# Mutating a minibinder against a Sel1 repeat protein

Our target is a Sel1 repeat family protein from Alphaproteobacteria.

Target sequence: MLNTKKGANLLNKIFKKFIFCKIFFIFVILNNASNSQEIRDLEKSINELTAEANQGNVDAQYSLGRIALENKNPPDHSGAAYWFRIAAESNHIESQEILGALLFSGLGVPPNPKEAYIWWKKAALSGSVKAQASLGVLYALGSGVEKSSIHAYKWLTIAAFFGNKNAQVQRDESVALQMTADEIRTAQQLVEETIKNIKK

Starting binder: DSPEVKKARRLVRFLQRLSMKYMAEYYIADKRGDDEAADEAWAQAIKAVKVILKLLKEFPQHETNMLSPDGEDDDEENFALYQRLAQ

Predicted structure:
Amino acid sequence: MLNTKKGANLLNKIFKKFIFCKIFFIFVILNNASNSQEIRDLEKSINELTAEANQGNVDAQYSLGRIALENKNPPDHSGAAYWFRIAAESNHIESQEILGALLFSGLGVPPNPKEAYIWWKKAALSGSVKAQASLGVLYALGSGVEKSSIHAYKWLTIAAFFGNKNAQVQRDESVALQMTADEIRTAQQLVEETIKNIKK
Amino acid sequence: DSPEVKKARRLVRFLQRLSMKYMAEYYIADKRGDDEAADEAWAQAIKAVKVILKLLKEFPQHETNMLSPDGEDDDEENFALYQRLAQ
Repeated sequence: MLNTKKGANLLNKIFKKFIFCKIFFIFVILNNASNSQEIRDLEKSINELTAEANQGNVDAQYSLGRIALENKNPPDHSGAAYWFRIAAESNHIESQEILGALLFSGLGVPPNPKEAYIWWKKAALSGSVKAQASLGVLYALGSGVEKSSIHAYKWLTIAAFFGNKNAQVQRDESVALQMTADEIRTAQQLVEETIKNIKK
Repeated sequence: DSPEVKKARRLVRFLQRLSMKYMAEYYIADKRGDDEAADEAWAQAIKAVKVILKLLKEFPQHETNMLSPDGEDDDEENFALYQRLAQ
């Protein structure tokens, strides 16, 4: 008899694979539908995906946000923000990343750098290297947070540590040029403290 | 405020909007798997941020005013000035 934890993990893997295949099929049809039956089949599939999203399926929520952004002409930025917010509230990292970008730029929602900071900080602590670099930009500009070269240096250093070479360049070629040696030492101490709290 | 400070403030606001646009493009391009477009968008965002920081350092007595949104902008004039400062 398999224990319930092993069986639940296997079922979750199979379910994720099934949802991924469904989502891939929807994208293929969106790019190729040319007749009334194909359009009606696509509408039915999107309605089913929407029902799954409304029932709390985070991958479905994320996919509807991407369909709004990538497969509508013009892009439905407000519909994208709606679905990405729901998924982001369920700790979906990629949804937190994109929602932060929409809020920061004011695409489909009023610009809100304070809220962009909240979502990007959550994503950054969950291991999002892109969000770590974006926090560096927010602190460098004082956008949504009080301007701080020390915190900008810290987050760009963390992003660089996890492989973001663009963050390293930003740190060295702009942010560091605004800082004293003492400020850089302070930021480096904060890196050591903060990096322990980052998942992975 | 001097005409130089007013011109710099308008440029900083323009560059803030430009960097925001490129940050959004970065995430969108990355999600569609277009690494070249994502790298270019990031580079453009950072180039704008570098000029913002340079302007803030040049006008430290007015830093808070430089970051405040207000006023009408001439985007064509601002882009031309940005191109000269960013080379």

Every structure and binding effect here is a computed prediction; nothing has been measured.

## Trial 1: glutamine 16 to methionine, arginine 32 to alanine

On the binder's first helix, Gln16 has no steady partner, and Arg32 grazes target Arg66. Given these mutations, predicted binding drops sharply. No reliable pose emerges, and such sparse contacts don't explain why.

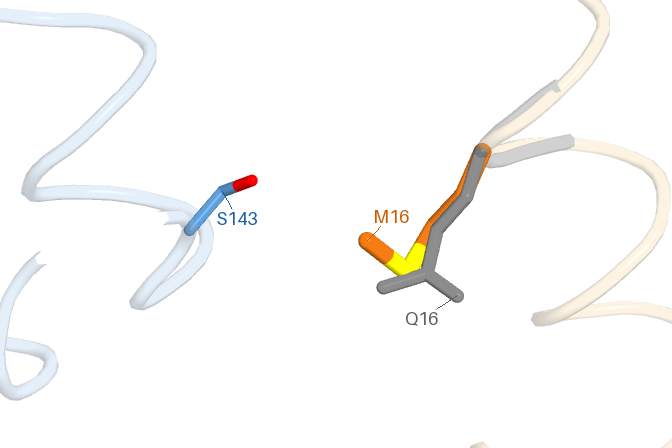
Glutamine 16 to methionine near target Ser143, overlaid on the earlier pose, with the old side chain gray, the new orange and the target blue. Each close-up shows one of several predicted models, with close polar atoms joined by dashes; the text follows the consensus of the predictions, so the two can differ.

## Trial 2: tyrosine 27 to isoleucine, lysine 50 to arginine

Tyr27 lies against target Glu97, Ala101, Trp120 and Lys130, hydrogen-bonding to Ser134 and the Lys130 backbone. Lys50, on the second helix, forms a salt bridge with target Glu173 and touches Ser174.

We classify this mutant as strongly affinity-reducing in prediction. Its placement is uncertain. Isoleucine lacks tyrosine's ring and hydroxyl, a plausible cost, though arginine may contribute.

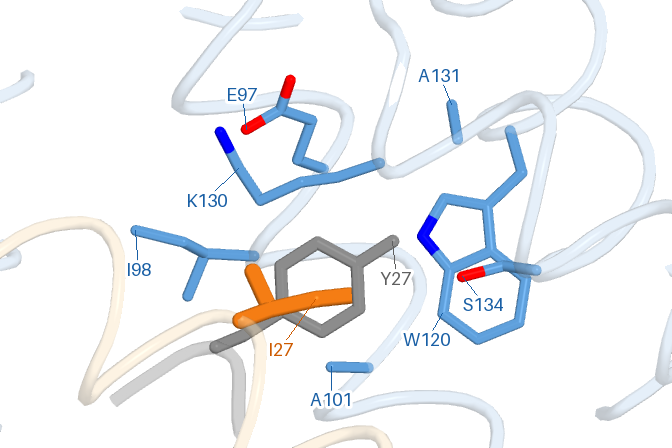
Tyrosine 27 to isoleucine, among target Glu97, Trp120, Lys130 and Ser134.

## Trial 3: valine 49 to isoleucine, glutamate 63 to leucine

Val49 rests on target Leu141, while Glu63, on the third helix, pairs with target Lys147. The computed outcome is a steep decline, with no dependable pose. Leucine cannot keep the salt bridge, and isoleucine may crowd Leu141.

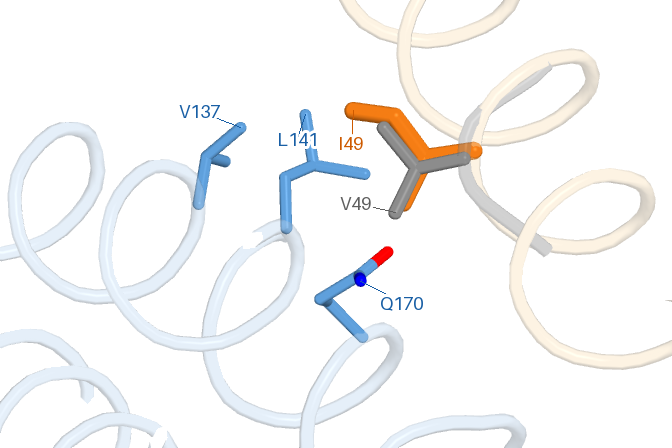
Valine 49 to isoleucine, overlaid near target Val137 and Leu141.

## Trial 4: methionine 20 to phenylalanine, alanine 24 to proline, isoleucine 52 to alanine

Met20 covers target Phe104 and Ser105, Ala24 skims Ala101, Ser105 and Leu107, and Ile52 meets Leu141. Following these mutations, the modelled complex is far less stable and its arrangement unclear. Proline may disrupt the first helix, though the other changes could also spoil the packing.

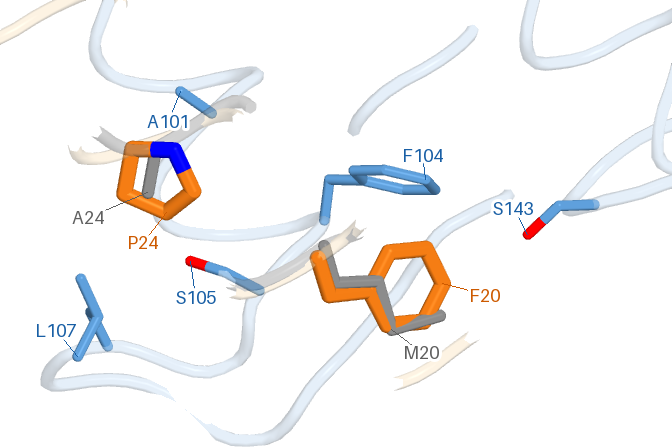
Methionine 20 to phenylalanine and alanine 24 to proline, overlaid near target Phe104 and Ser105.

## Trial 5: tyrosine 27 to phenylalanine, glutamate 63 to arginine, leucine 67 to asparagine

Tyr27 and Glu63 make the polar contacts we have seen; Leu67 brushes target Leu141 and Lys147. Expected binding falls heavily, leaving no convincing pose. Phenylalanine lacks the hydrogen-bonding hydroxyl, and arginine may repel Lys147.

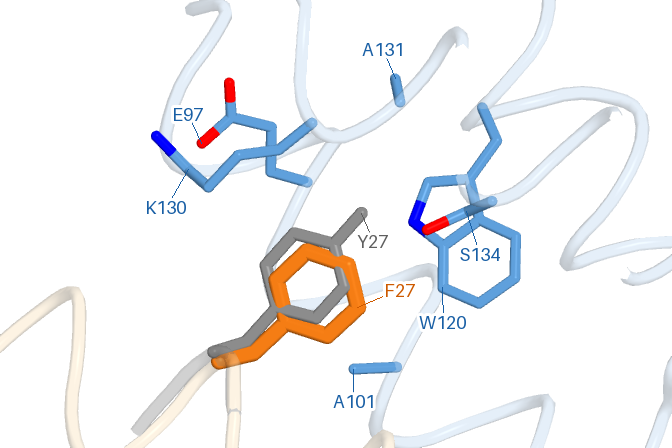
Tyrosine 27 to phenylalanine, overlaid near target Trp120, Lys130 and Ser134.

## Trial 6: leucine 53 to phenylalanine, glutamate 63 to tyrosine

Leu53 sits against target Ala140 and Ser174, and Glu63 against Lys147. The prediction classes this mutant as much weaker, without settling on a pose. Perhaps the ring at 53 is too bulky, or the charge at 63 is missed.

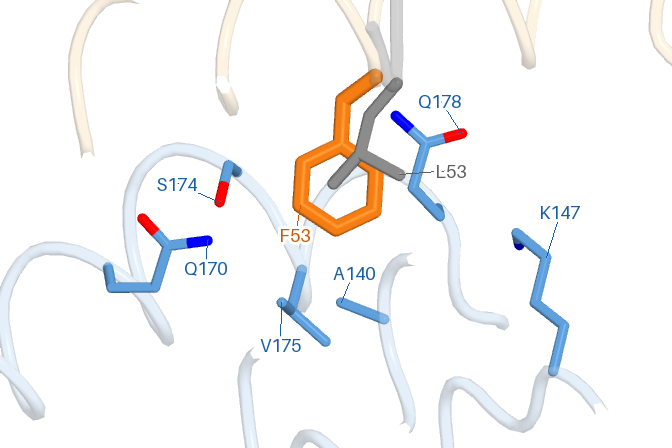
Leucine 53 to phenylalanine, overlaid near target Ala140 and Ser174.

## Trial 7: arginine 32 to glutamine, leucine 67 to tyrosine

Both original residues lie at the margin, Arg32 by target Arg66, and Leu67 by Leu141 and Lys147. The predicted result is a large decline. The binder has no clear placement, which these light contacts cannot account for.

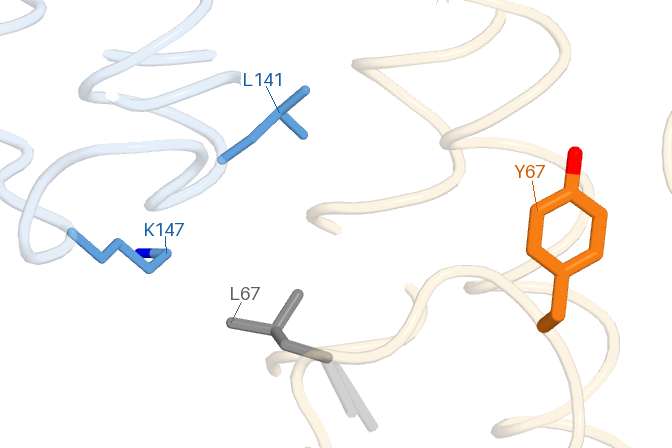
Leucine 67 to tyrosine, overlaid near target Leu141 and Lys147.

## Trial 8: aspartate 30 to asparagine, leucine 53 to phenylalanine, lysine 57 to methionine

Asp30 forms a salt bridge with target Lys130, Leu53 meets Ala140 and Ser174, and Lys57 hydrogen-bonds to the Leu177 backbone. Afterwards, the computed complex is much less stable, its geometry unresolved. Losing two charged side chains could compound crowding at 53.

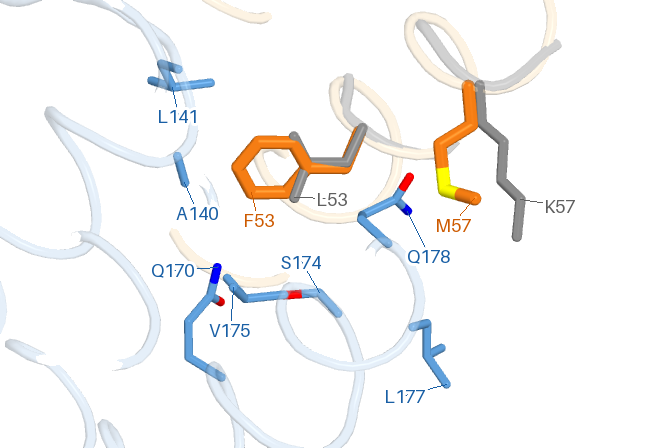
Leucine 53 to phenylalanine and lysine 57 to methionine, overlaid near target Ala140 and Leu177.

## Trial 9: tryptophan 42 to phenylalanine, lysine 50 to arginine

Trp42 leans on target Ala133 and Asn166, while Lys50 pairs with Glu173. Predicted binding drops a long way, and no pose is trustworthy. The smaller ring may leave a gap, or arginine may fit poorly despite keeping the charge.

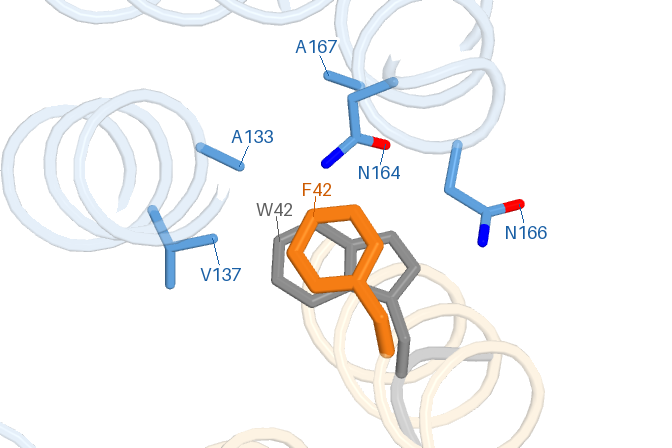
Tryptophan 42 to phenylalanine, beside target Ala133, Val137 and Asn166.

## Trial 10: methionine 23 to valine, alanine 24 to serine, aspartate 30 to alanine

Met23 reaches target Phe104 and Ser134, Ala24 lies near Ala101, and Asp30 pairs with Lys130. This mutant is computed to be strongly affinity-reducing, with no firm placement. Valine's shorter reach and the missing salt bridge are both plausible causes.

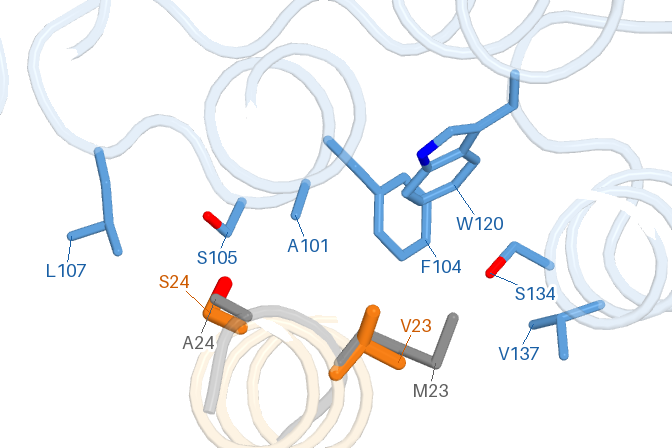
Methionine 23 to valine and alanine 24 to serine, overlaid near target Ala101, Phe104 and Ser134.

## Trial 11: lysine 31 to alanine, glutamate 40 to alanine, serine 68 to threonine

Lys31 touches target Glu94 and Ile98 and forms a salt bridge with Glu97, but sits near positively charged Lys130. Its backbone hydrogen-bonds to target Arg66. Glu40, on the second helix, and Ser68, in a loop, have no steady partners.

The predicted outcome is a large improvement, and we carry all three mutations forward. Ala31 keeps only the backbone bond; Ala40 and Thr68 still make no lasting contact. Relieving repulsion from Lys130 may outweigh the lost salt bridge, and alanine generally favors helices, but we cannot credit any one mutation.

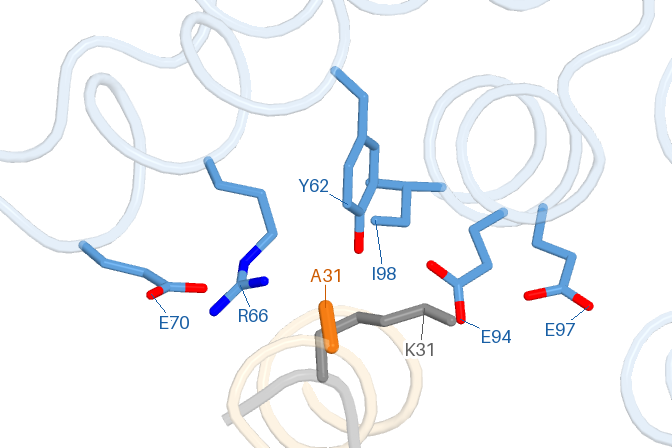
Lysine 31 to alanine, near target Arg66, Glu94, Glu97 and Ile98.

## Trial 12: methionine 20 to phenylalanine, alanine 31 to aspartate

In the best design so far, Met20 contacts target Phe104 and Ser105, and Ala31 bonds through its backbone to Arg66. Following these mutations, the modelled complex is far less stable, with no reliable pose. Aspartate may be repelled by target Glu94 and Glu97, and phenylalanine may be too rigid.

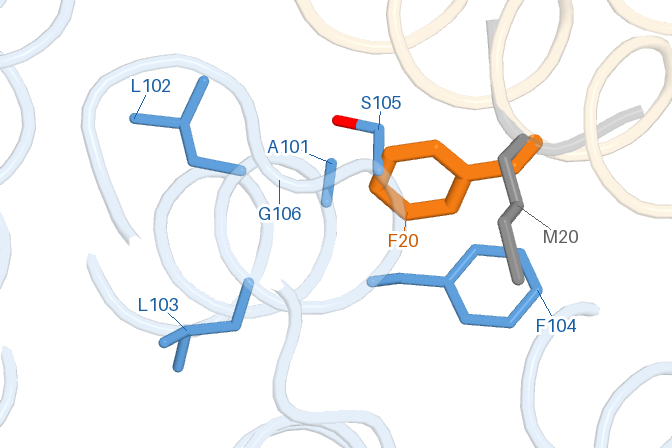
Methionine 20 to phenylalanine, overlaid near target Phe104 and Ser105.

## Trial 13: methionine 20 to valine, leucine 53 to methionine

Met20 lies on target Phe104 and Ser105, and Leu53 on Ala140. Expected binding falls steeply, and the pose becomes uncertain. Both replacements are hydrophobic, so shape probably matters at one or both sites.

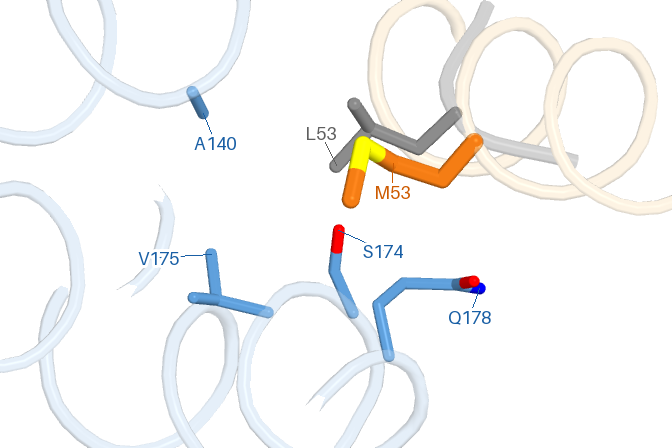
Leucine 53 to methionine, beside target Ala140 and Ser174.

## Trial 14: arginine 32 to phenylalanine, lysine 50 to methionine

Arg32 grazes target Arg66 and Glu70, and Lys50 makes its salt bridge with Glu173. We classify this mutant as roughly affinity-neutral in prediction and do not keep it.

Phe32 now nestles against target Phe27, Arg66, Leu69 and Glu70, while Met50 touches Glu173 and Ser174. New packing may offset the lost salt bridge, or neither change may matter much.

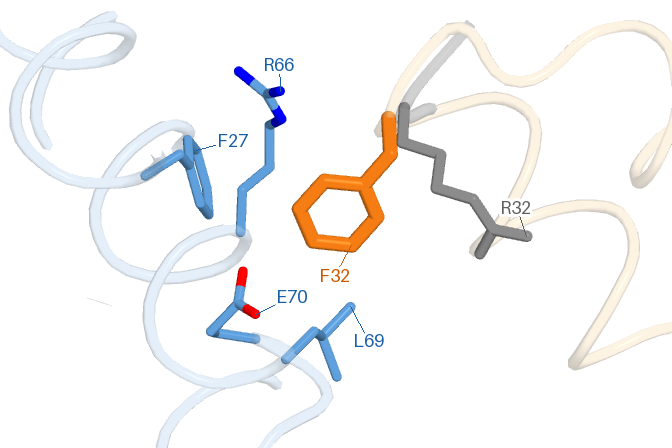
Arginine 32 to phenylalanine, among target Phe27, Arg66, Leu69 and Glu70.

## Trial 15: methionine 20 to phenylalanine, alanine 31 to aspartate, glutamate 63 to lysine

Met20 meets target Phe104 and Ser105, Ala31 bonds to Arg66, and Glu63 pairs with Lys147. The computed outcome is a severe decline, without a credible pose. Lysine may repel Lys147, but the other two mutations already gave such a result without it.

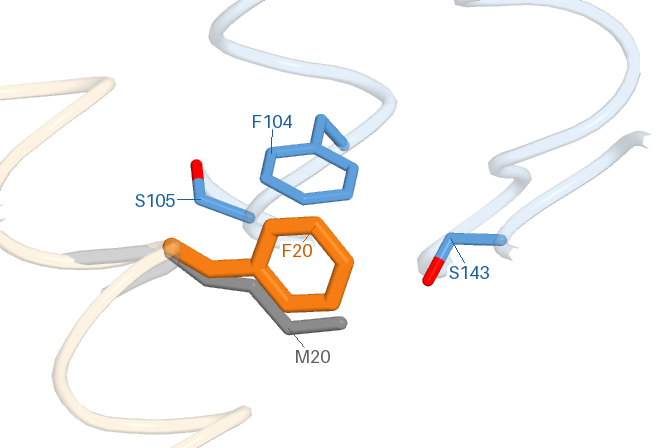
Methionine 20 to phenylalanine, overlaid near target Phe104, Ser105 and Ser143.

## Trial 16: glutamine 16 to methionine, serine 19 to threonine

Gln16 has no steady partner, and its helix neighbor Ser19 just reaches target Leu141. Following these mutations, the predicted complex is more stable, and we keep both.

Met16 rests on Leu141, Thr19 brushes target Phe104, Val137 and Leu141, and binder Met20 gains a backbone hydrogen bond to target Ser105. Together they probably cover this hydrophobic patch better. Met16 also appeared in trial 1, so its partner mutation or the surrounding sequence seems to matter.

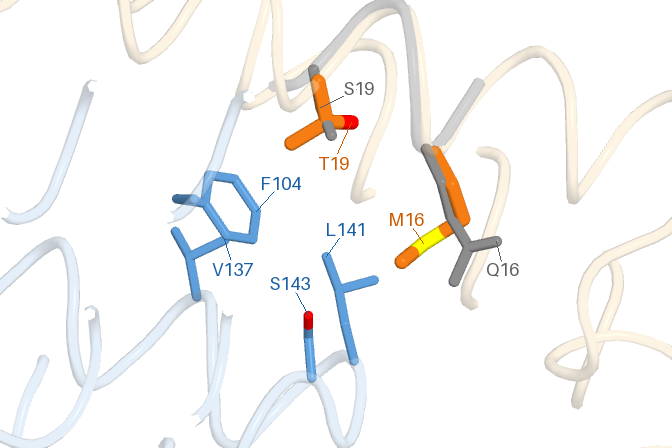
Glutamine 16 to methionine and serine 19 to threonine, near target Phe104, Val137 and Leu141.

## Trial 17: alanine 24 to valine, tyrosine 27 to arginine

Ala24 skims target Ala101, Ser105 and Leu107, while Tyr27 lies against Trp120 and hydrogen-bonds to Lys130 and Ser134. Predicted binding drops sharply, with no settled pose. Arginine may be repelled by Lys130, and valine may lack room.

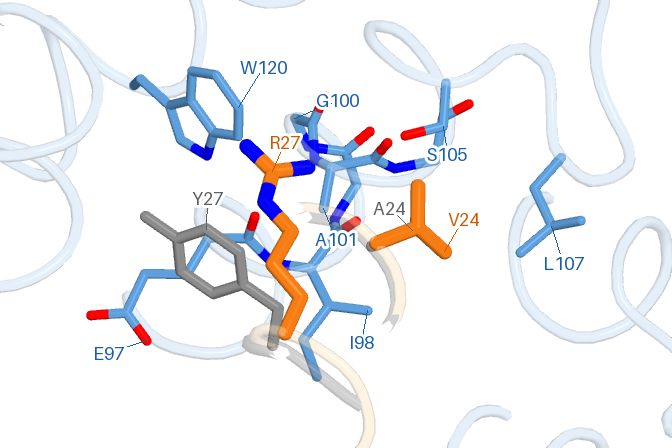
Alanine 24 to valine and tyrosine 27 to arginine, overlaid near target Glu97, Ala101 and Trp120.

## What this target wants

The overall best design comes from trial 16. It carries Met16, Thr19, Ala31, Ala40 and Thr68, and is predicted to bind far better than the starting binder.

Final binder: DSPEVKKARRLVRFLMRLTMKYMAEYYIADARGDDEAADAAWAQAIKAVKVILKLLKEFPQHETNMLTPDGEDDDEENFALYQRLAQ

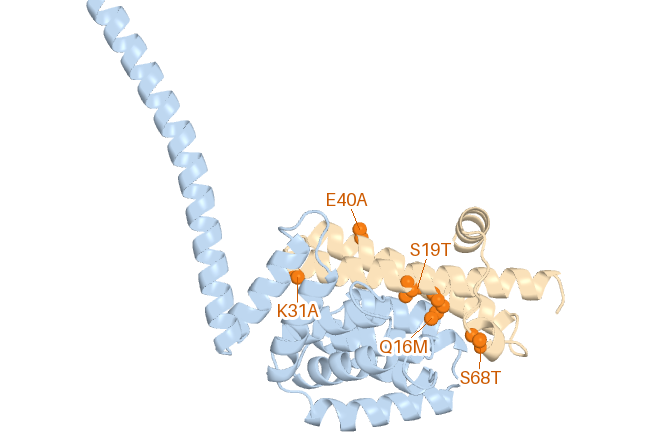
The final complex, target pale blue and binder pale orange, with mutated side chains as orange spheres.

The predictions favor hydrophobic cover for the target's Phe104, Val137, Ala140 and Leu141, supplied by binder Met16, Met20, Met23, Trp42, Val49, Ile52 and Leu53. They favor a ring with a hydroxyl at binder position 27, acids at 30 and 63 facing target Lys130 and Lys147, and a hydrogen-bond donor at 57. Small, uncharged side chains appear to suit 24 and 31, while 50 can give up its charge, at least alongside Phe32.

Every trial combines mutations, so these preferences are inferences. They argue against reshaping the packing at 20 and 53, putting an acid at 31, or replacing Tyr27 or Glu63.